Client: The target is bacterial peptide deformylase: MKYRILHYGEAELRKNCEPINEITEEIKQLVSDMFETMYDAKGVGLAAPQVGKNIRLAIIDIGDDPIVMINPEIIKKSGKETCLEGCLSFPGLSEKVERAIKVTAEYTDLSGDTYEIEAEGLLARAIQHELDHLDGIVFVDRISKARKIQIKNDLEAIKNGETLYEEEYEDEYDDEIDEDLE

The starting minibinder is: MEETAREKIRKEFLEWLIRRKDVSPEDIEYLIRPKGSEVVIPPIVTALFLEFLKELNGGVLYF

Here is the predicted structure of the unmutated complex.
């Protein structure tokens, strides 16, 4: 089953999620449905609040080995790096976000086993992004105040269910820079 | 039987990989290996998957 992905402005994105105390068949089915939802949307991560479930569950697939994180916690962080992030709840928007380069996280998988993972780079960024969702934090909360003002209209458009850009008219390079070069 | 969304995107990724001249047959083999294998995933395969997703999303990686 494919879920609707909630967009910025929907209340579920701002709730603190509840722990999962038992791995039921409903949780296993939700995980399967979340992966279907994420892959169809071509994302590398998804948190349960993005599908309207305020429980501490997230999934990540940045390659061949998908990760299911039940009740995840980051226990250690180190380093700083600023990179572009997009989010499925903010279609068409990407912003530079400072994150830790390395994290140590603990989580439970679907079999009930507990893992400790040392992640770096993109995986570390994905873990930090998804775990923020479980605390009601969205990535635009982590950009500068000045930048948030600059994108205010884009945020209002997303809130109202509008499409930010038509794909065929949006260029991958800066139009202002391109015009200056010619 | 219905093809899962994971199977579908992996199939699309494999088709995308085959069209590239800079991907070795060995790298492609990692994508079709049986599940549960303890084969280490080459970093190049992960990087190519992310490039594939970015290409589909107009340069945006959705976390």
């Amino acid at each position: 089953m494919k879920y609707r992905i909630l967009h910025y402005g929907e209340a579920e994105l701002r709730k603190n999620c509840e722990p999962i105390n038992e791995i039921t068949e409903e949780i296993k089915q939700l995980v399967s449905d979340m992966f279907e939802t994420m892959y169809d949307a071509k994302g590398v991560g998804l948190a349960a609040p993005q599908v309207g479930k305020n429980i501490r569950l997230a999934i990540i697939d940045i390659g061949d080995d998908p990760i299911v994180m039940i009740n995840p916690e980051i226990i250690k962080k180190s380093g700083k790096e600023t990179c572009l992030e997009g989010c499925l709840s903010f279609p068409g928007l990407s912003e530079k976000v400072e994150r830790a380069i390395k994290v140590t996280a603990e989580y439970t998988d679907l079999s009930g086993d507990t893992y400790e993972i040392e992640a770096e780079g993109l995986l570390a960024r994905a873990i930090q992004h998804e775990l923020d969702h479980l605390d009601g934090i969205v990535f635009v909360d982590r950009i500068s105040k000045a930048r948030k003002i600059q994108i205010k209209n884009d945020l209002e458009a997303i809130k109202n269910g509008e499409t930010l850009y038509e794909e065929e008219y949006e260029d991958e390079y800066d139009d202002e820079i391109d015009e200056d070069l010619e | 039987m219905e093809e899962t969304a994971r199977e579908k995107i992996r199939k699309e990724f494999l088709e995308w990989l085959i069209r590239r001249k800079d991907v070795s047959p060995e790298d492609i083999e990692y994508l079709i290996r049986p599940k549960g294998s303890e084969v280490v995933i080459p970093p190049i395969v992960t990087a190519l998957f992310l490039e594939f997703l970015k290409e589909l999303n107009g340069g945006v990686l959705y976390f």

Consultant: Every structure and outcome here is a model's prediction, not an experimental finding.

Client: What does p.Leu50Ile do to the binder?

Consultant: It is favored by the calculation and becomes the template, the design that later mutations build on. In binder helix 3, either side chain rests against target Ile62 and Leu122. The partners are unchanged, so isoleucine's shape may simply fit this hydrophobic patch better.

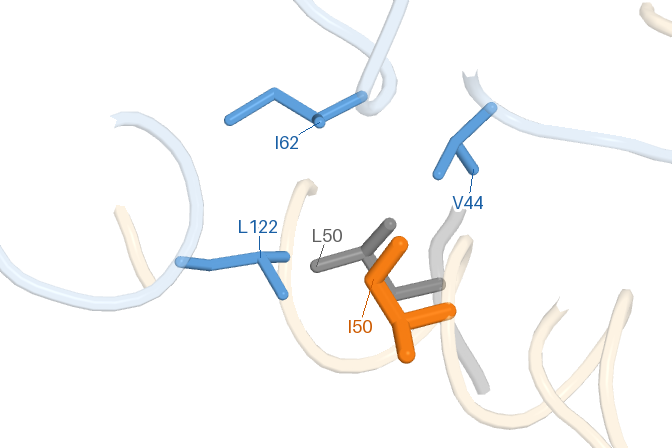
The p.Leu50Ile site, with the old side chain gray, the new one orange, and target Val44, Ile62 and Leu122 blue. Dashes in these pictures mark polar contacts in a single prediction; the text counts only contacts that most of the models share.

Client: And p.Arg6Lys/p.Leu56Val?

Consultant: The calculation favors the pair, and both join the template. In binder helix 1, Lys6 keeps arginine's contact with target Tyr39 but gives up Pro66 and the salt bridge to Asp61. Binder Val56, in helix 3, still meets target Lys42, while binder Ala5 gains a backbone hydrogen bond to target Glu36 and contact with Asp40. Neither mutation can be credited alone.

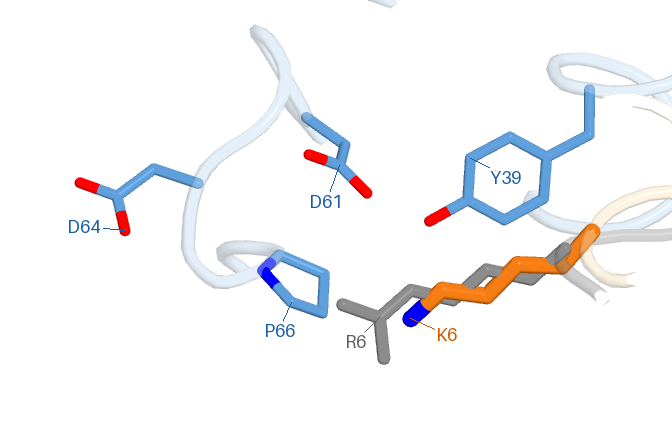
The p.Arg6Lys site with target Tyr39, Asp61, Asp64 and Pro66.

Client: How about p.Thr4Tyr/p.Phe49Tyr?

Consultant: This candidate is neutral, so the template stays. Binder loop residue 4 goes from grazing target Glu36 to having no steady partner. In helix 3, Tyr49 lies against target Ile62 and Gly63 as phenylalanine does, suggesting room for the hydroxyl.

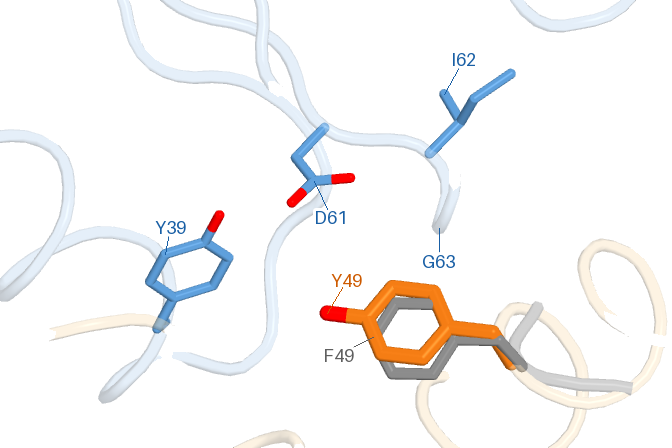
The p.Phe49Tyr site with target Tyr39, Asp61, Ile62 and Gly63.

Client: What happens with p.Ile41Pro/p.Leu61Phe?

Consultant: It is strongly disfavored and is dropped. In the binder's loops, Pro41 nearly loses target Asp64, while Phe61 keeps target Val44 and Gly86 and adds Leu122. The binder shifts, separating its Leu53 from target Lys42 and breaking its Tyr62 hydrogen bond to target Gly92. Proline's rigidity or phenylalanine's bulk could be responsible.

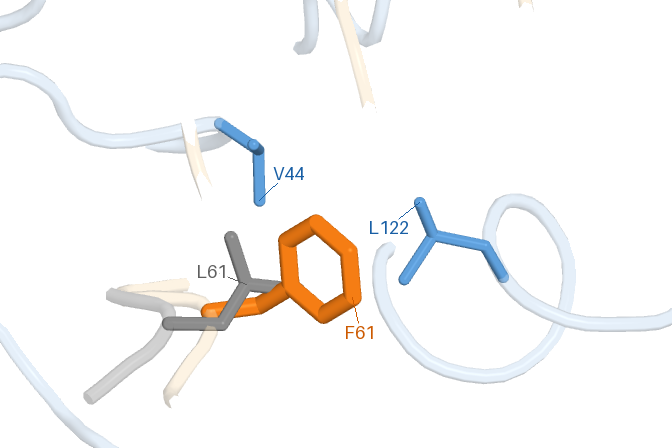
The p.Leu61Phe site with target Val44 and Leu122.

Client: And p.Tyr62Leu?

Consultant: The calculation is indifferent, and tyrosine stays. In the binder's tail, Leu62 loses target Cys87 and the hydrogen bond to Gly92, but keeps Gly86, Leu88 and the backbone hydrogen bond with Val44. That backbone pairing may matter more than the ring.

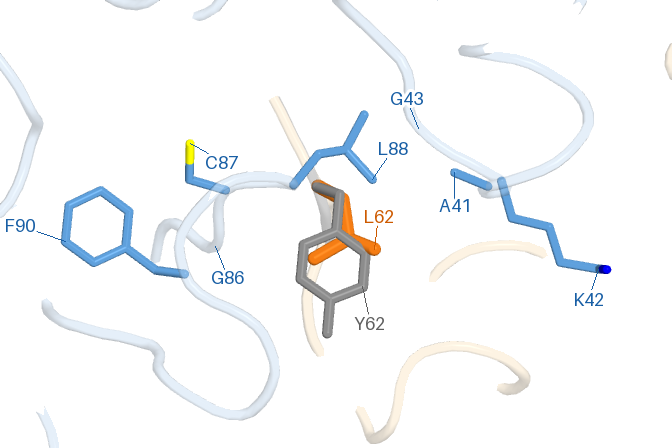
The p.Tyr62Leu site with target Gly86, Cys87 and Leu88.

Client: What about p.Ile44Glu?

Consultant: It makes no appreciable difference and is not kept. Neither side chain at this binder helix 3 position steadily touches the target, which probably explains why a charge is tolerated.

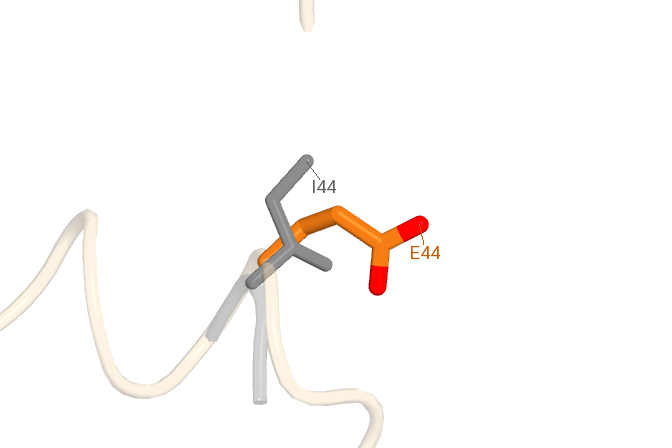
The p.Ile44Glu site, with no target residue near enough to draw.

Client: How does p.Ile9Trp fare?

Consultant: It is disfavored by the calculation, so isoleucine remains. In binder helix 1, Trp9 retains target Tyr39 and Lys42 and also reaches Asp61, but binder Ala5 loses its hydrogen bond to target Glu36. The large ring may disturb how the helix sits.

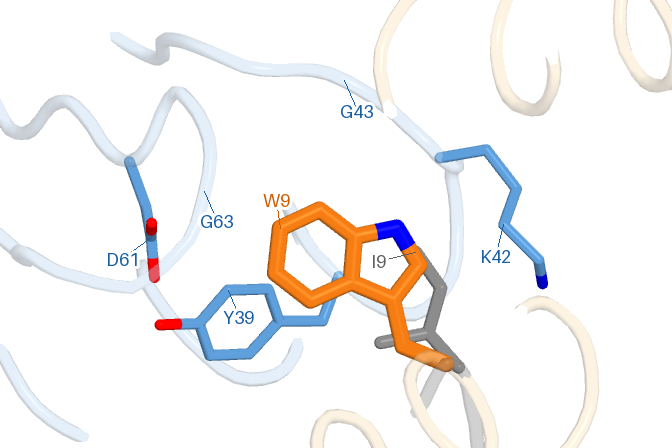
The p.Ile9Trp site with target Tyr39, Lys42 and Asp61.

Client: And p.Val60Ile?

Consultant: The result is about even, leaving the template alone. The longer side chain in the binder's tail touches target Gly92 as well as Ser94, with no evident benefit.

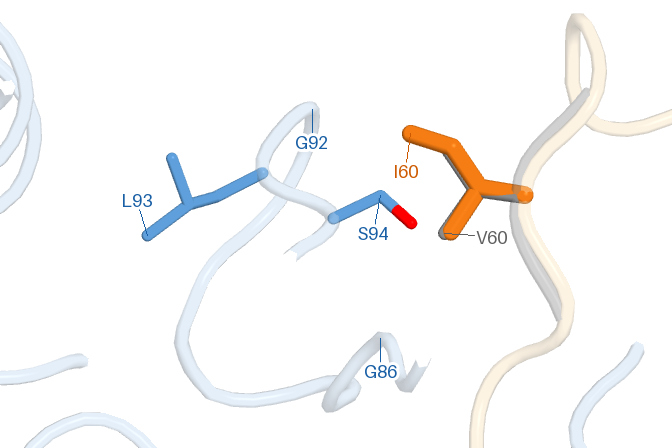
The p.Val60Ile site with target Gly92 and Ser94.

Client: What does p.Thr46Ala do?

Consultant: It is neither favored nor disfavored, and threonine stays. Binder Thr46, in helix 3, leans on target Ile62, whereas alanine only brushes Ile62, Gly63 and Asp64. Threonine's packing therefore seems dispensable.

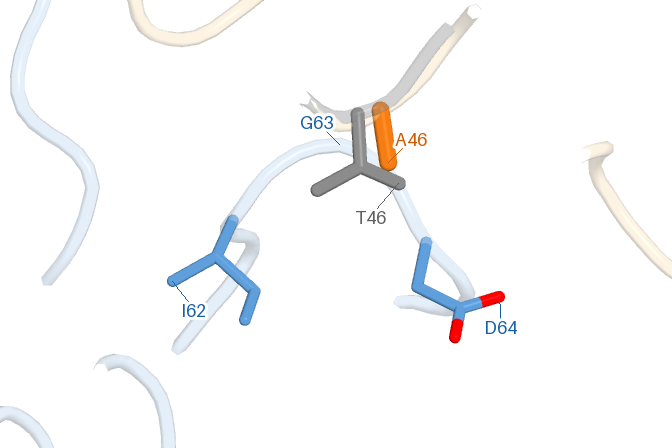
The p.Thr46Ala site with target Ile62, Gly63 and Asp64.

Client: How about p.Lys6Arg/p.Phe49Ile?

Consultant: The calculation disfavors this candidate, and neither mutation is kept. Binder Arg6 recovers target Pro66 and the Asp61 salt bridge, while binder Ile49 keeps target Gly63 but loses Ile62. A flat ring may cover that loop better, though arginine could share the blame, since an earlier favored candidate removes it.

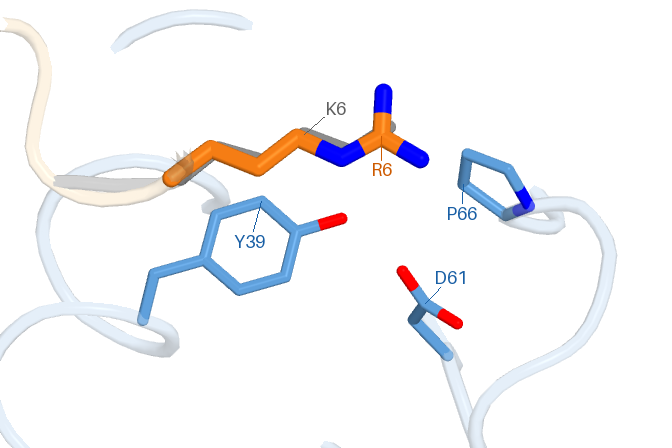
The p.Lys6Arg site with target Tyr39, Asp61 and Pro66.

Client: And p.Thr46Lys?

Consultant: It comes out level with the template, which stands. Binder Lys46 trades packing against target Ile62 for a salt bridge with Asp64. Pairing charges costs them some hydration, which may cancel the gain.

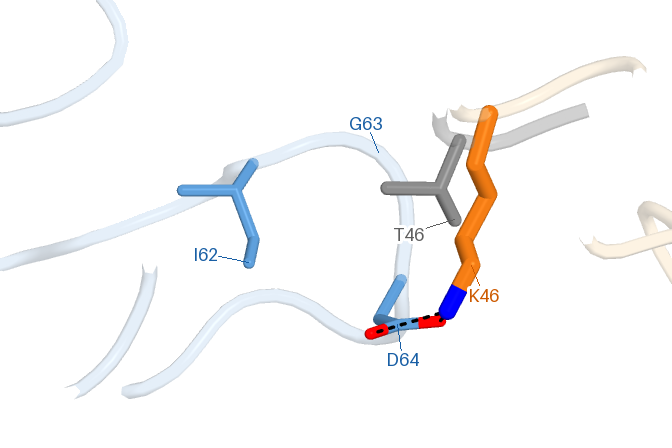
The p.Thr46Lys site with target Ile62, Gly63 and Asp64.

Client: What comes of p.Phe49Thr/p.Tyr62Trp?

Consultant: The pair is disfavored and set aside. The small binder Thr49 touches target Gly63 but no longer Ile62. Binder Trp62 preserves the backbone pairing with target Val44 and the packing along Gly86 to Leu88, but touches Gly92 without tyrosine's hydrogen bond. Binder Leu53 also loses target Lys42. Either mutation could be at fault.

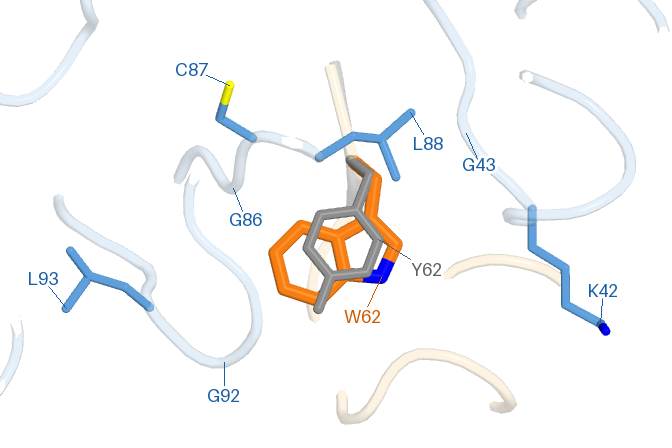
The p.Tyr62Trp site with target Gly86, Cys87, Leu88 and Gly92.

Client: And p.Ile41Thr/p.Tyr62Trp?

Consultant: Here the calculation has no preference, so the template holds. Binder Thr41 only skims target Gly63 and Asp64, giving up isoleucine's packing on the latter. Binder Trp62 again keeps target Val44 and Gly86 to Leu88, and binder Leu53 again loses target Lys42. Tolerance of tryptophan here points toward Thr49 as the previous candidate's problem, without proving it.

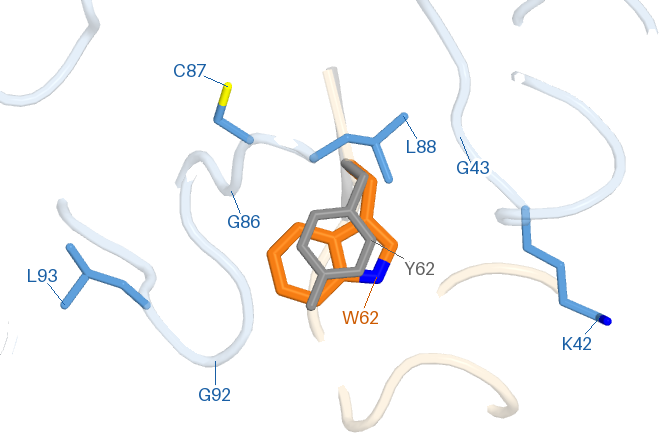
The p.Tyr62Trp site with target Lys42, Gly86, Cys87 and Leu88.

Client: What about p.Ile9Val?

Consultant: That is neutral and is not adopted. Binder Val9 still reaches target Tyr39 and Lys42, so a smaller aliphatic group apparently suffices against the tyrosine ring and lysine's hydrocarbon stem.

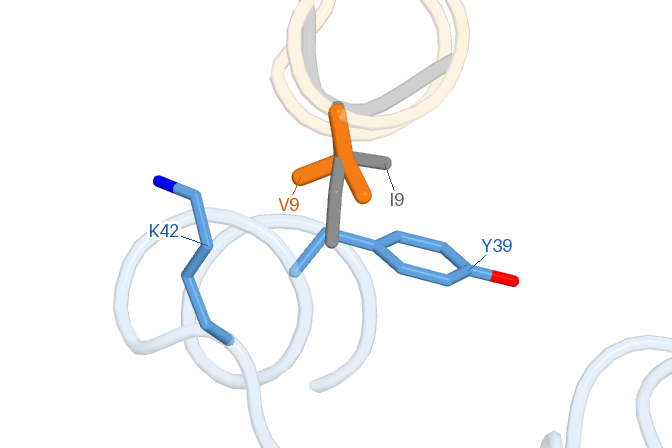
The p.Ile9Val site with target Tyr39 and Lys42.

Client: How does p.Ile9Leu/p.Asp22Gly/p.Ile41Leu/p.Phe49Tyr fare?

Consultant: Favored by the calculation, it becomes the template. Binder Leu9 keeps target Tyr39 and Lys42, and binder Tyr49 keeps target Ile62 and Gly63. In the binder's loops, residue 22 has no steady target contact before or after, and Leu41 loosens its contact with target Asp64. These contacts do not explain the gain, and no mutation is isolated.

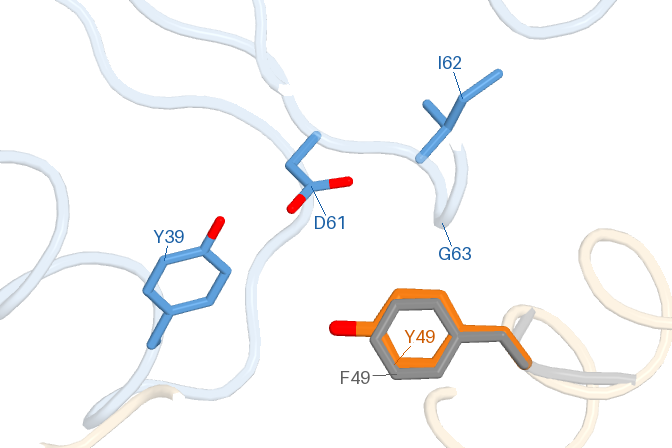
The p.Phe49Tyr site with target Tyr39, Asp61, Ile62 and Gly63.

Client: And p.Ala5Arg/p.Phe63Asn?

Consultant: The calculation disfavors it, so the template is unchanged. In helix 1, binder Arg5 forms a salt bridge with target Asp40 but loses Tyr39 and the hydrogen bond to Glu36. At the binder's tip, Asn63 adds hydrogen bonds to target Gly45 and Gly86 but loses phenylalanine's packing against Leu122, Arg125 and Ala126. The polar gains may not repay the lost packing, though either mutation could be responsible.

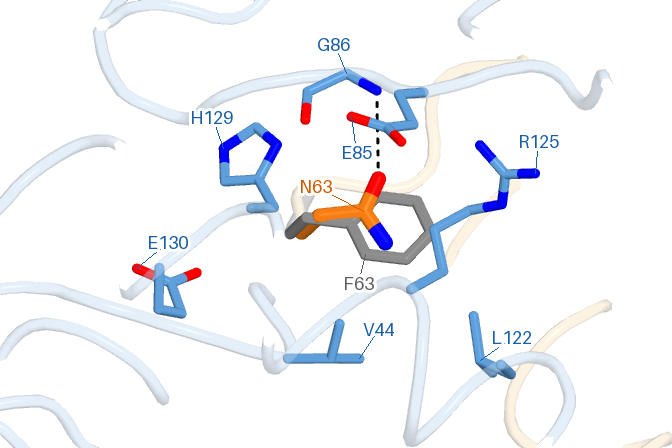
The p.Phe63Asn site with target Glu85, Gly86, Leu122, Arg125 and His129.

Client: Which design is best overall?

Consultant: The current template, carrying p.Arg6Lys/p.Ile9Leu/p.Asp22Gly/p.Ile41Leu/p.Phe49Tyr/p.Leu50Ile/p.Leu56Val, is strongly favored over the start and has a confidently predicted interface. Its sequence is: MEETAKEKLRKEFLEWLIRRKGVSPEDIEYLIRPKGSEVVLPPIVTALYIEFLKEVNGGVLYF

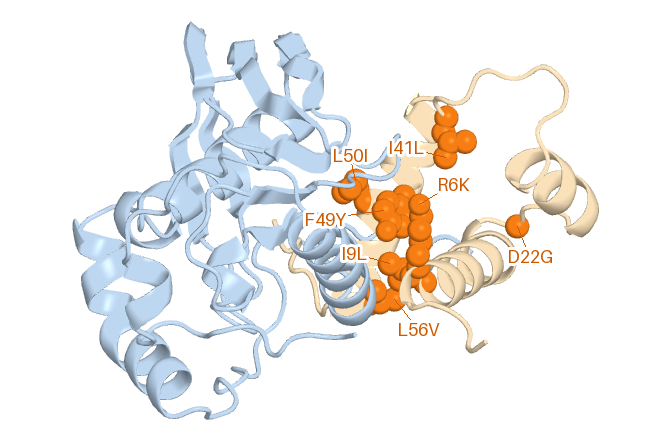
The final complex, with the target pale blue, the binder pale orange and side chains that differ from the start as orange spheres.

Client: What does this target want from a binder?

Consultant: The predictions favor a tail whose residues 61 to 63 pair through their backbone with target Val44 and Gly86, with binder Phe63 against target Leu122, Arg125, Ala126 and His129. Binder position 62 accepts tyrosine, leucine and apparently tryptophan.

In binder helix 3, they favor isoleucine at 50 and probably an aromatic ring at 49, both against target Ile62, while binder Leu53, Val56 and Asn57 engage target Lys42. In binder helix 1, the favored arrangement sets Ala5, Lys6 and a modest aliphatic residue at 9 against target Tyr39.

They argue against tryptophan at binder position 9 and, less certainly because the mutations come in pairs, against nonaromatic residues at 49, Pro41 with Phe61, and Arg5 with Asn63. An extra salt bridge or contact does not by itself make a design favored.